An aspartate at the end of a helix marked one side of this site on a zinc finger DksA/TraR C4-type domain-containing protein from a marine metagenome. From there the surface ran past several charged residues to a patch of leucine and methionine.

The target sequence: MNETKLASFRAKLEEIRFSIVGEVQEKYKSKKDNLNEPVADIAEDAVQSYDRQLMMGLGEQELRKLRLVEEAITKVDDGQYGVCLECERLIPEERLTVIPFASHCVDCLESIEKKNTGV

The starting binder, a nanobody: EVQLVESGGGLVQTGDSLRLSCAASGSLSDVNYMAWFRQAPGKQRELVARVYGSGRTFYADFAKVRFTISRDTAKQTVYLQMSSLRPEDTAVYYCAVKGLLFKYWGQGTQVTVSS

Predicted structure:
């Protein structure tokens, strides 16, 4: 996958993240936090409290989606984006176009869902 | 409330091994990744290794052969086993944990490798 396509997928992932986080941030109107500093001598109570309040303010489905989106963004930065967690093959770009945070290819996802339904 | 405490750094000789530890205190209910970064004098901070929430690992090229990242989920602790240390590995090593939105950093532990 070339750098242009990776940048496009990253932008889509960031847009999805904003749709989740921006909604919660409006509710709390939290002050901007600067996490660029490497030192945490002073615990940022507001930042840590905001993480907890965010988790409490999201439904389980939104929280799960946010987790997948954050991991996907991190994998773009590491050059690991689009690798299926189960079979380690590349997830087809067509699937990633529809679901940028997909963690499994369709075949592995279907196999996992069959096990969960206890057939 | 989340605090990261690194340990295990020190002065060693070329060829030695070191194991760095980073314990997270406080409640970490949602961890995206745990990682080690390093910063040598006059250089930018660089990733050494990462372990994702899924348990998969990723290493910078310089670390692939000589370093191993691991996690003890029960203790909320991440380790960096460093082998065959070289003078160019001299740096402050920082632990990082990414929660849901924000990244937390430790204070760093100095590793110095003499020839």

All structures and binding outcomes here were computed, and none was measured. Residues are numbered sequentially along each chain, not by an antibody scheme.

Of the nanobody's three binding loops, CDR2 faced that aspartate, the target's Asp78. CDR1 lay near target Arg67 and Thr74, while CDR3 covered target Asp51, Leu54, Met55 and Leu66. Each round edited the best design so far, called the baseline, and was compared with it.

Round 1 combined D30Y in CDR1 with Y52R in CDR2, and predicted affinity was about the same. Binder Arg52 turned the tyrosine's hydrogen bond with target Asp78 into a salt bridge and hydrogen-bonded to Gln80, but sat near the like charge of target Lys75. Binder Tyr30 gave up the aspartate's salt bridge to target Arg67 and hydrogen-bonded to Glu71. Gains and losses may have cancelled, and neither edit was kept.

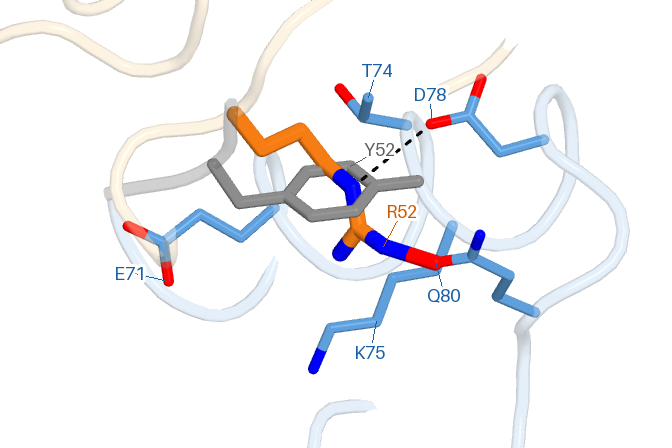
Y52R, with the old side chain in gray, the new one in orange, and target Glu71, Thr74, Lys75, Asp78 and Gln80 in blue. The close-ups each come from a single predicted structure, whose polar contacts are dashed; only those that persist from model to model count as bonds in the text.

In round 2, Y52R, S54D and L101I together were predicted to boost binding. Binder Arg52 again engaged target Asp78 and Gln80, and binder Asp54 rested against target Leu85 as the serine had. In CDR3, Ile101 kept the leucine's contacts with target Val21 and Leu54, left Tyr50, and made a backbone hydrogen bond to Asp51. The added polar bonds plausibly helped, though no single edit could be credited. All three entered the baseline.

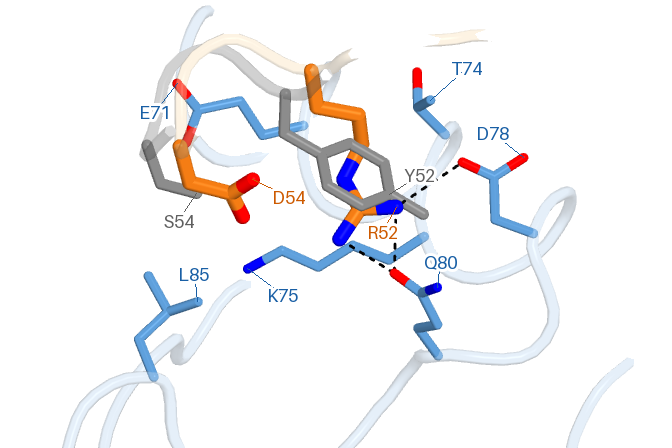
Y52R and S54D beside target Lys75, Asp78, Gln80 and Leu85.

Round 3 tried S29E, which left predicted affinity essentially unchanged. Neither serine nor glutamate at this CDR1 position held a lasting contact with the target, so the new charge apparently had no partner. The serine stayed.

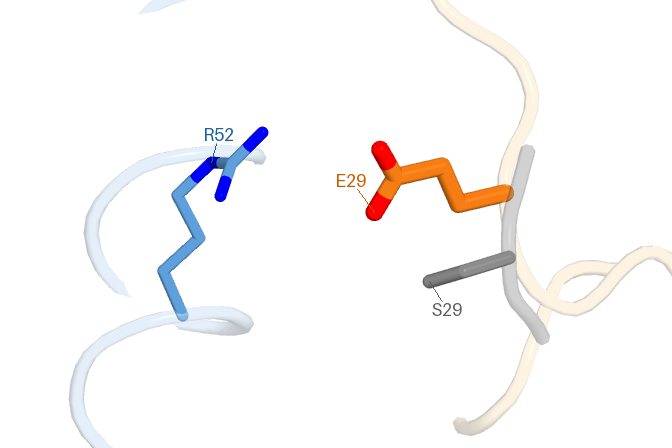
S29E, shown with the target's Arg52.

With Y33L, L100Q and F102H in round 4, predicted affinity was far lower. The variant could not be placed reliably on the target, so only the old contacts offered clues. Binder Tyr33 had leaned on target Thr74, binder Leu100 on target Met55, Leu66 and Arg67, and binder Phe102 on target Tyr50 and Asp51. Making two hydrophobic CDR3 residues more polar may have spoiled their packing, but the CDR1 edit could also have contributed. All were dropped.

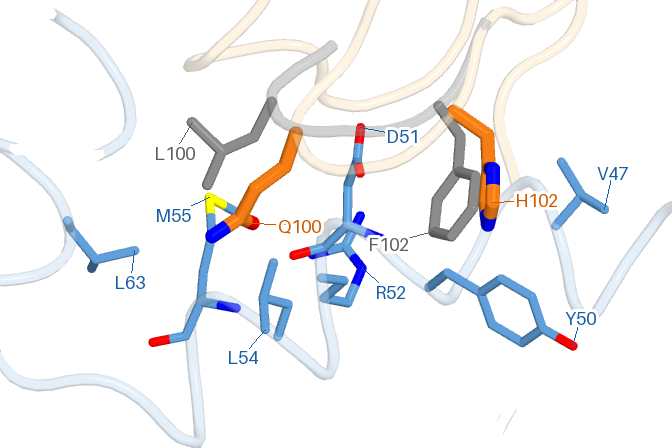
L100Q and F102H laid onto the baseline's pose, near target Tyr50, Asp51, Leu54 and Met55.

Round 5 paired F58R with F102K and was inferior by the score. Binder Lys102 kept a backbone hydrogen bond to target Asp51 but lost the ring's packing against that residue and Tyr50. In CDR2, Arg58 hydrogen-bonded to the backbone of target Asp78, while its neighbor Thr57 lost a backbone hydrogen bond to target Gln80. Either replacement of a ring by a charge could have been costly, and the baseline stood.

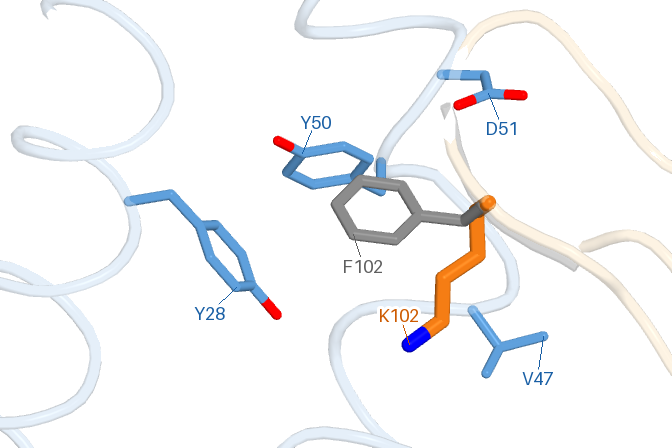
F102K among target Tyr28, Val47, Tyr50 and Asp51.

F58R alone, in round 6, was predicted to diminish binding. Like the phenylalanine, the arginine lay against target Asp78, but it formed no salt bridge, and binder Arg50 lost its packing there. Binder Arg50 and Arg52 already served that carboxylate, so a third arginine may have crowded them with positive charge. Phe58 was retained.

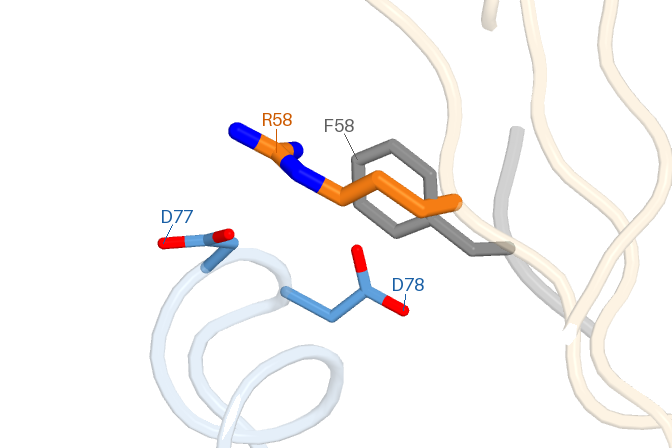
F58R next to target Asp77 and Asp78.

Round 7 brought Y33L and F102L, a pair that was far inferior by the score. No dependable binding arrangement emerged. Both edits exchanged an aromatic ring for a smaller, branched side chain, one where the binder had met target Thr74 and the other at target Tyr50 and Asp51. Loosening two separate parts of the interface may have been too much, and the pair was discarded.

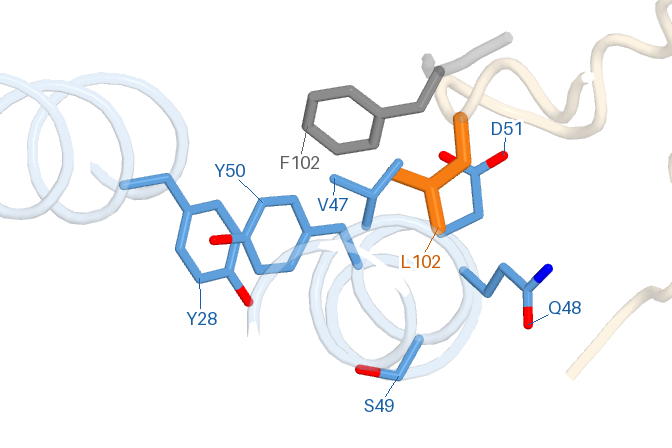
F102L laid onto the baseline's pose, with target Tyr28, Val47, Tyr50 and Asp51.

In round 8, F102I came out level with the baseline by the score. Isoleucine packed against target Tyr50 and Asp51 as phenylalanine had, though without the backbone hydrogen bond to Asp51. This suggested that a suitably shaped hydrophobic side chain could serve here without being aromatic. The edit was not carried forward.

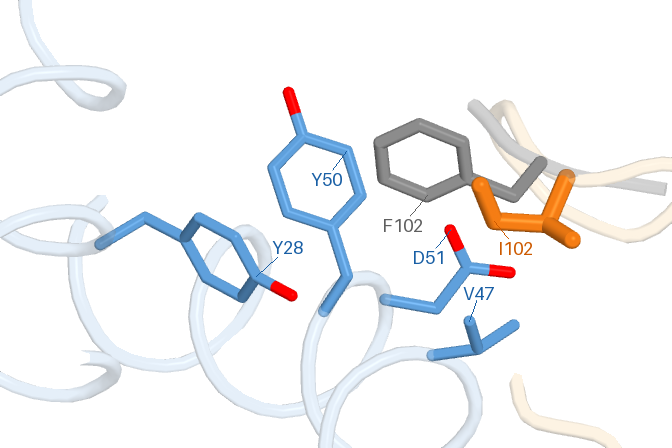
F102I facing target Tyr28, Val47, Tyr50 and Asp51.

Round 9 made the CDR1 edit N32I, and predicted affinity was higher. The asparagine had touched target Glu70 and hydrogen-bonded to its backbone and to Thr74. Isoleucine surrendered those bonds and settled against target Arg67, Glu70 and Glu71. Long charged side chains have hydrocarbon stems, which probably offered it a nonpolar surface, whereas interface hydrogen bonds often gain little because they replace bonds to water. N32I joined the baseline.

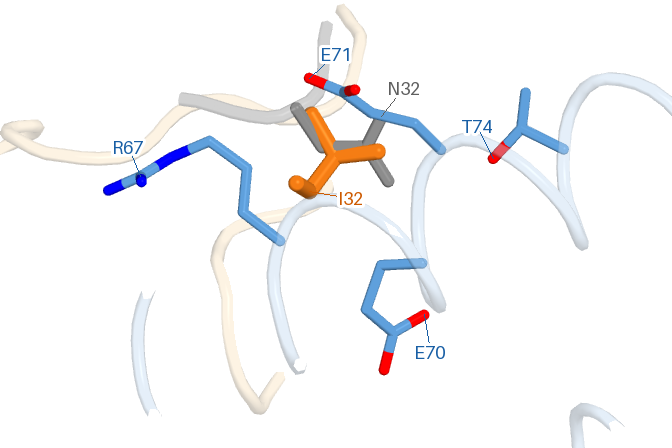
N32I with target Arg67, Glu70, Glu71 and Thr74.

K98T and F102W, the CDR3 edits of round 10, were predicted to diminish binding greatly. The variant's position on the target was uncertain. Threonine could not reproduce the salt bridge from binder Lys98 to target Glu70, and tryptophan may have been too bulky where binder Phe102 had met target Val47 and Asp51. These explanations could not be separated, and neither edit survived.

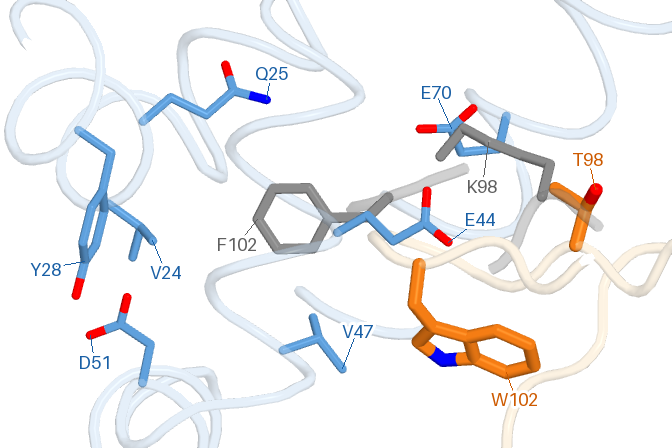
F102W and K98T, shown with target Tyr28, Val47, Asp51 and Glu70.

Round 11 introduced R50N, L100Q and I101Y, giving much lower predicted affinity. There was no trustworthy complex to inspect. The edits removed binder Arg50's charge from target Asp78, put a polar amide where binder Leu100 had met target Leu66 and Arg67, and enlarged the residue that had lain against target Asp51 and Leu54. Any of these could have hurt, and the baseline was unchanged.

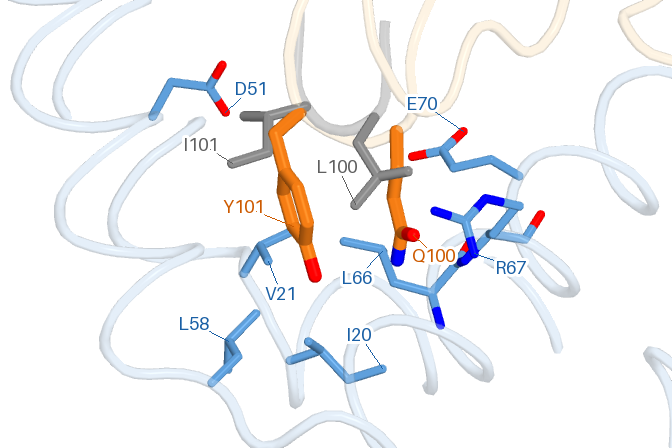
L100Q and I101Y laid onto the baseline's pose, near target Val21, Asp51, Leu66 and Arg67.

For G53S in round 12, predicted affinity hardly moved. The CDR2 glycine had made no consistent contact, and serine only grazed target Arg67 and Glu71. There seemed to be room for a small side chain but little for it to gain, so Gly53 remained.

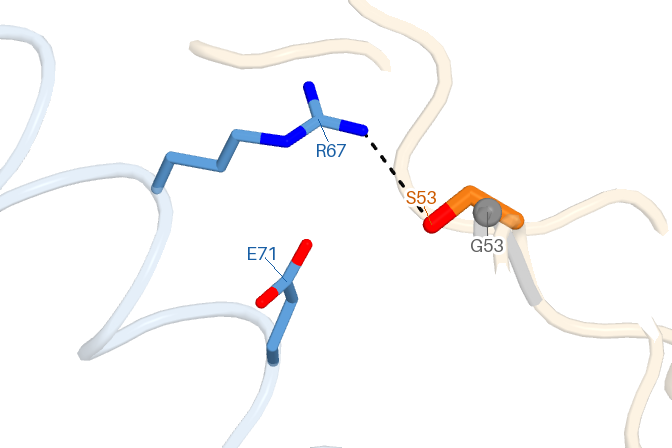
G53S near target Arg67 and Glu71.

Round 13 put D30Y together with G99I and was superior by the score. Binder Tyr30 traded the salt bridge with target Arg67 for packing against Leu63 and Arg67 and a hydrogen bond to Glu60. Ile99 in CDR3 merely brushed target Met55. The nanobody also shifted, giving its Val2 a backbone hydrogen bond to target Gln48 and bringing its Lys98 near the like charge of target Arg17. The tyrosine's contacts looked useful, but D30Y had been part of a neutral pair in round 1, so any benefit may have depended on its surroundings. Both edits were adopted.

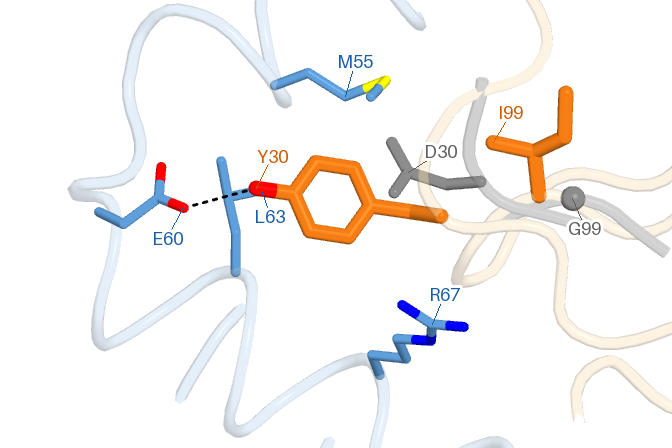
D30Y and G99I beside target Met55, Glu60, Leu63 and Arg67.

In round 14, F58H, L100F and K103R lowered predicted affinity. Binder Phe100 kept the leucine's partners and added target Leu63, which binder Tyr30 stopped touching, perhaps because the rings competed for space. Binder Arg103 lost the lysine's backbone hydrogen bond to target Lys32, while binder His58 gained a bond to the backbone of target Asp78. The new contacts apparently did not repay the losses, and the set was rejected.

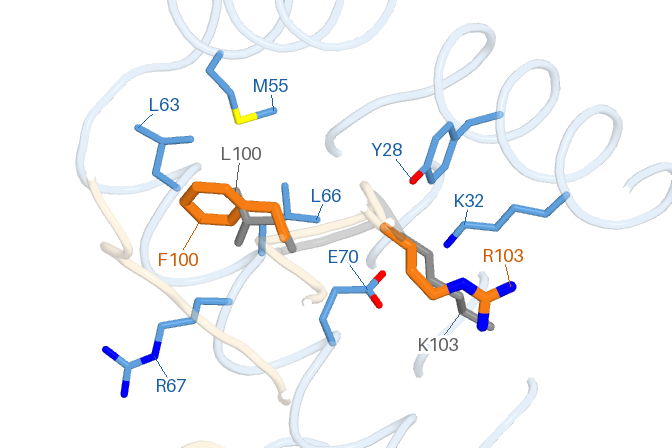
L100F and K103R with target Lys32, Met55, Leu63, Leu66 and Arg67.

Y33L and F58L followed in round 15 and were predicted to diminish binding. The leucines scarcely reached target Thr74 and Asp78, where the respective rings had packed, and binder Thr57 lost its backbone hydrogen bond to target Gln80. Leucine was probably too small at one or both positions. Since this variant still had a defined placement, Y33L did not invariably unseat the nanobody. Both rings stayed.

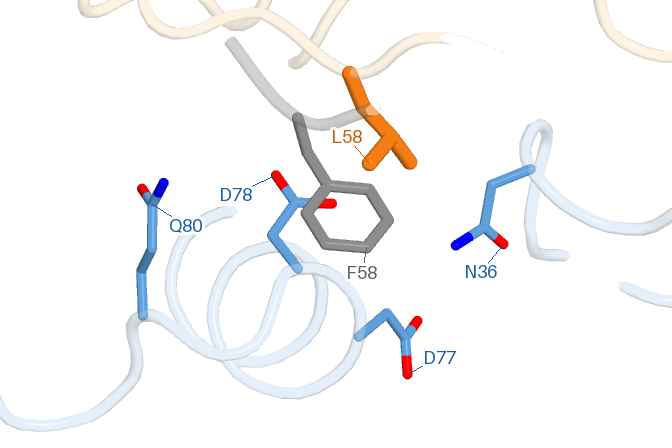
F58L near target Asp77, Asp78 and Gln80.

Round 16 tested L100M with I101F, and the result was inferior by the score. Binder Met100 added target Leu63 to the leucine's contacts. Binder Phe101 kept target Gln25 and Leu66 but exchanged Arg17 and Glu70 for Val21 and Leu54. Further along CDR3, Phe102 left target Met55 and Lys103 lost its backbone bond to target Lys32, suggesting that the new side chains disturbed the loop's fit. Neither was kept.

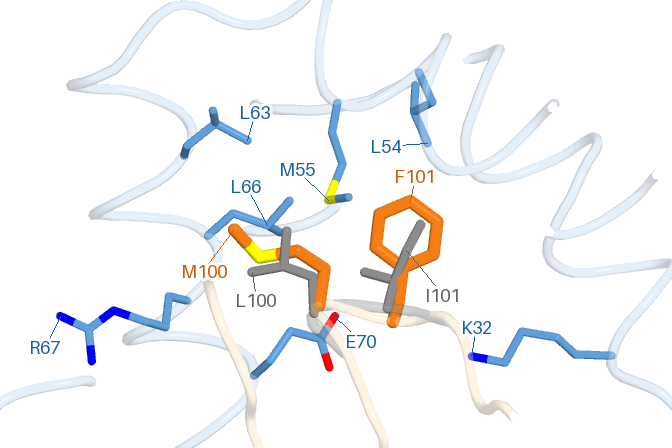
I101F and L100M among target Lys32, Leu54, Met55, Leu63 and Leu66.

The best design overall came from round 13 and carried D30Y, N32I, Y52R, S54D, G99I and L101I. Its predicted affinity was far higher than that of the starting nanobody, and its interface was modelled with confidence.

Its sequence: EVQLVESGGGLVQTGDSLRLSCAASGSLSYVIYMAWFRQAPGKQRELVARVRGDGRTFYADFAKVRFTISRDTAKQTVYLQMSSLRPEDTAVYYCAVKILIFKYWGQGTQVTVSS

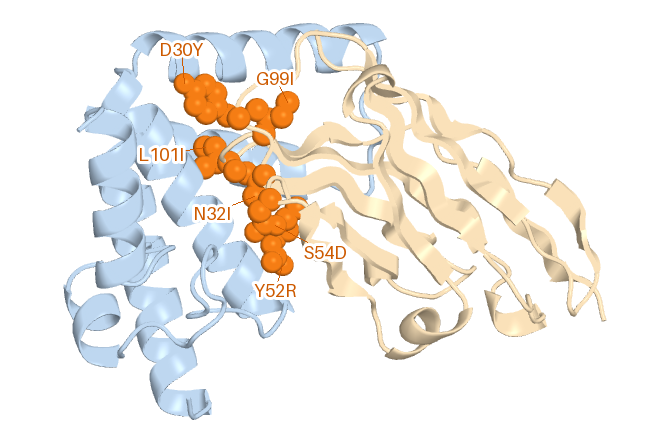
The whole final complex, with the target in pale blue, the binder in pale orange and side chains that differ from the start as orange spheres.

Around target Asp78, the predictions favored a binder with salt-bridging arginines at 50 and 52, supported by Phe58 and by Tyr33 against target Thr74. Along the charged helix they favored packing. Binder Ile32, across target Arg67, Glu70 and Glu71, was the only gain traced to a single edit, while Tyr30, like Arg52, arrived in company. Binder Arg56 and Lys98 supplied further salt bridges to target Glu88 and Glu70.

In CDR3, the predictions favored closely fitting hydrophobic side chains: Leu100 and Ile101 around target Leu66, and Phe102 by target Asp51, where isoleucine was also tolerated in an earlier baseline. The edits at the peripheral positions 29 and 53 offered nothing. The clearest thing to avoid was an extra arginine at binder position 58. On the weaker evidence of combined edits, the predictions also disfavored leucine at 33 or 58, removing the charge at 50 or 98, polar residues at 100 or 102, and longer or bulkier side chains at 100 through 102.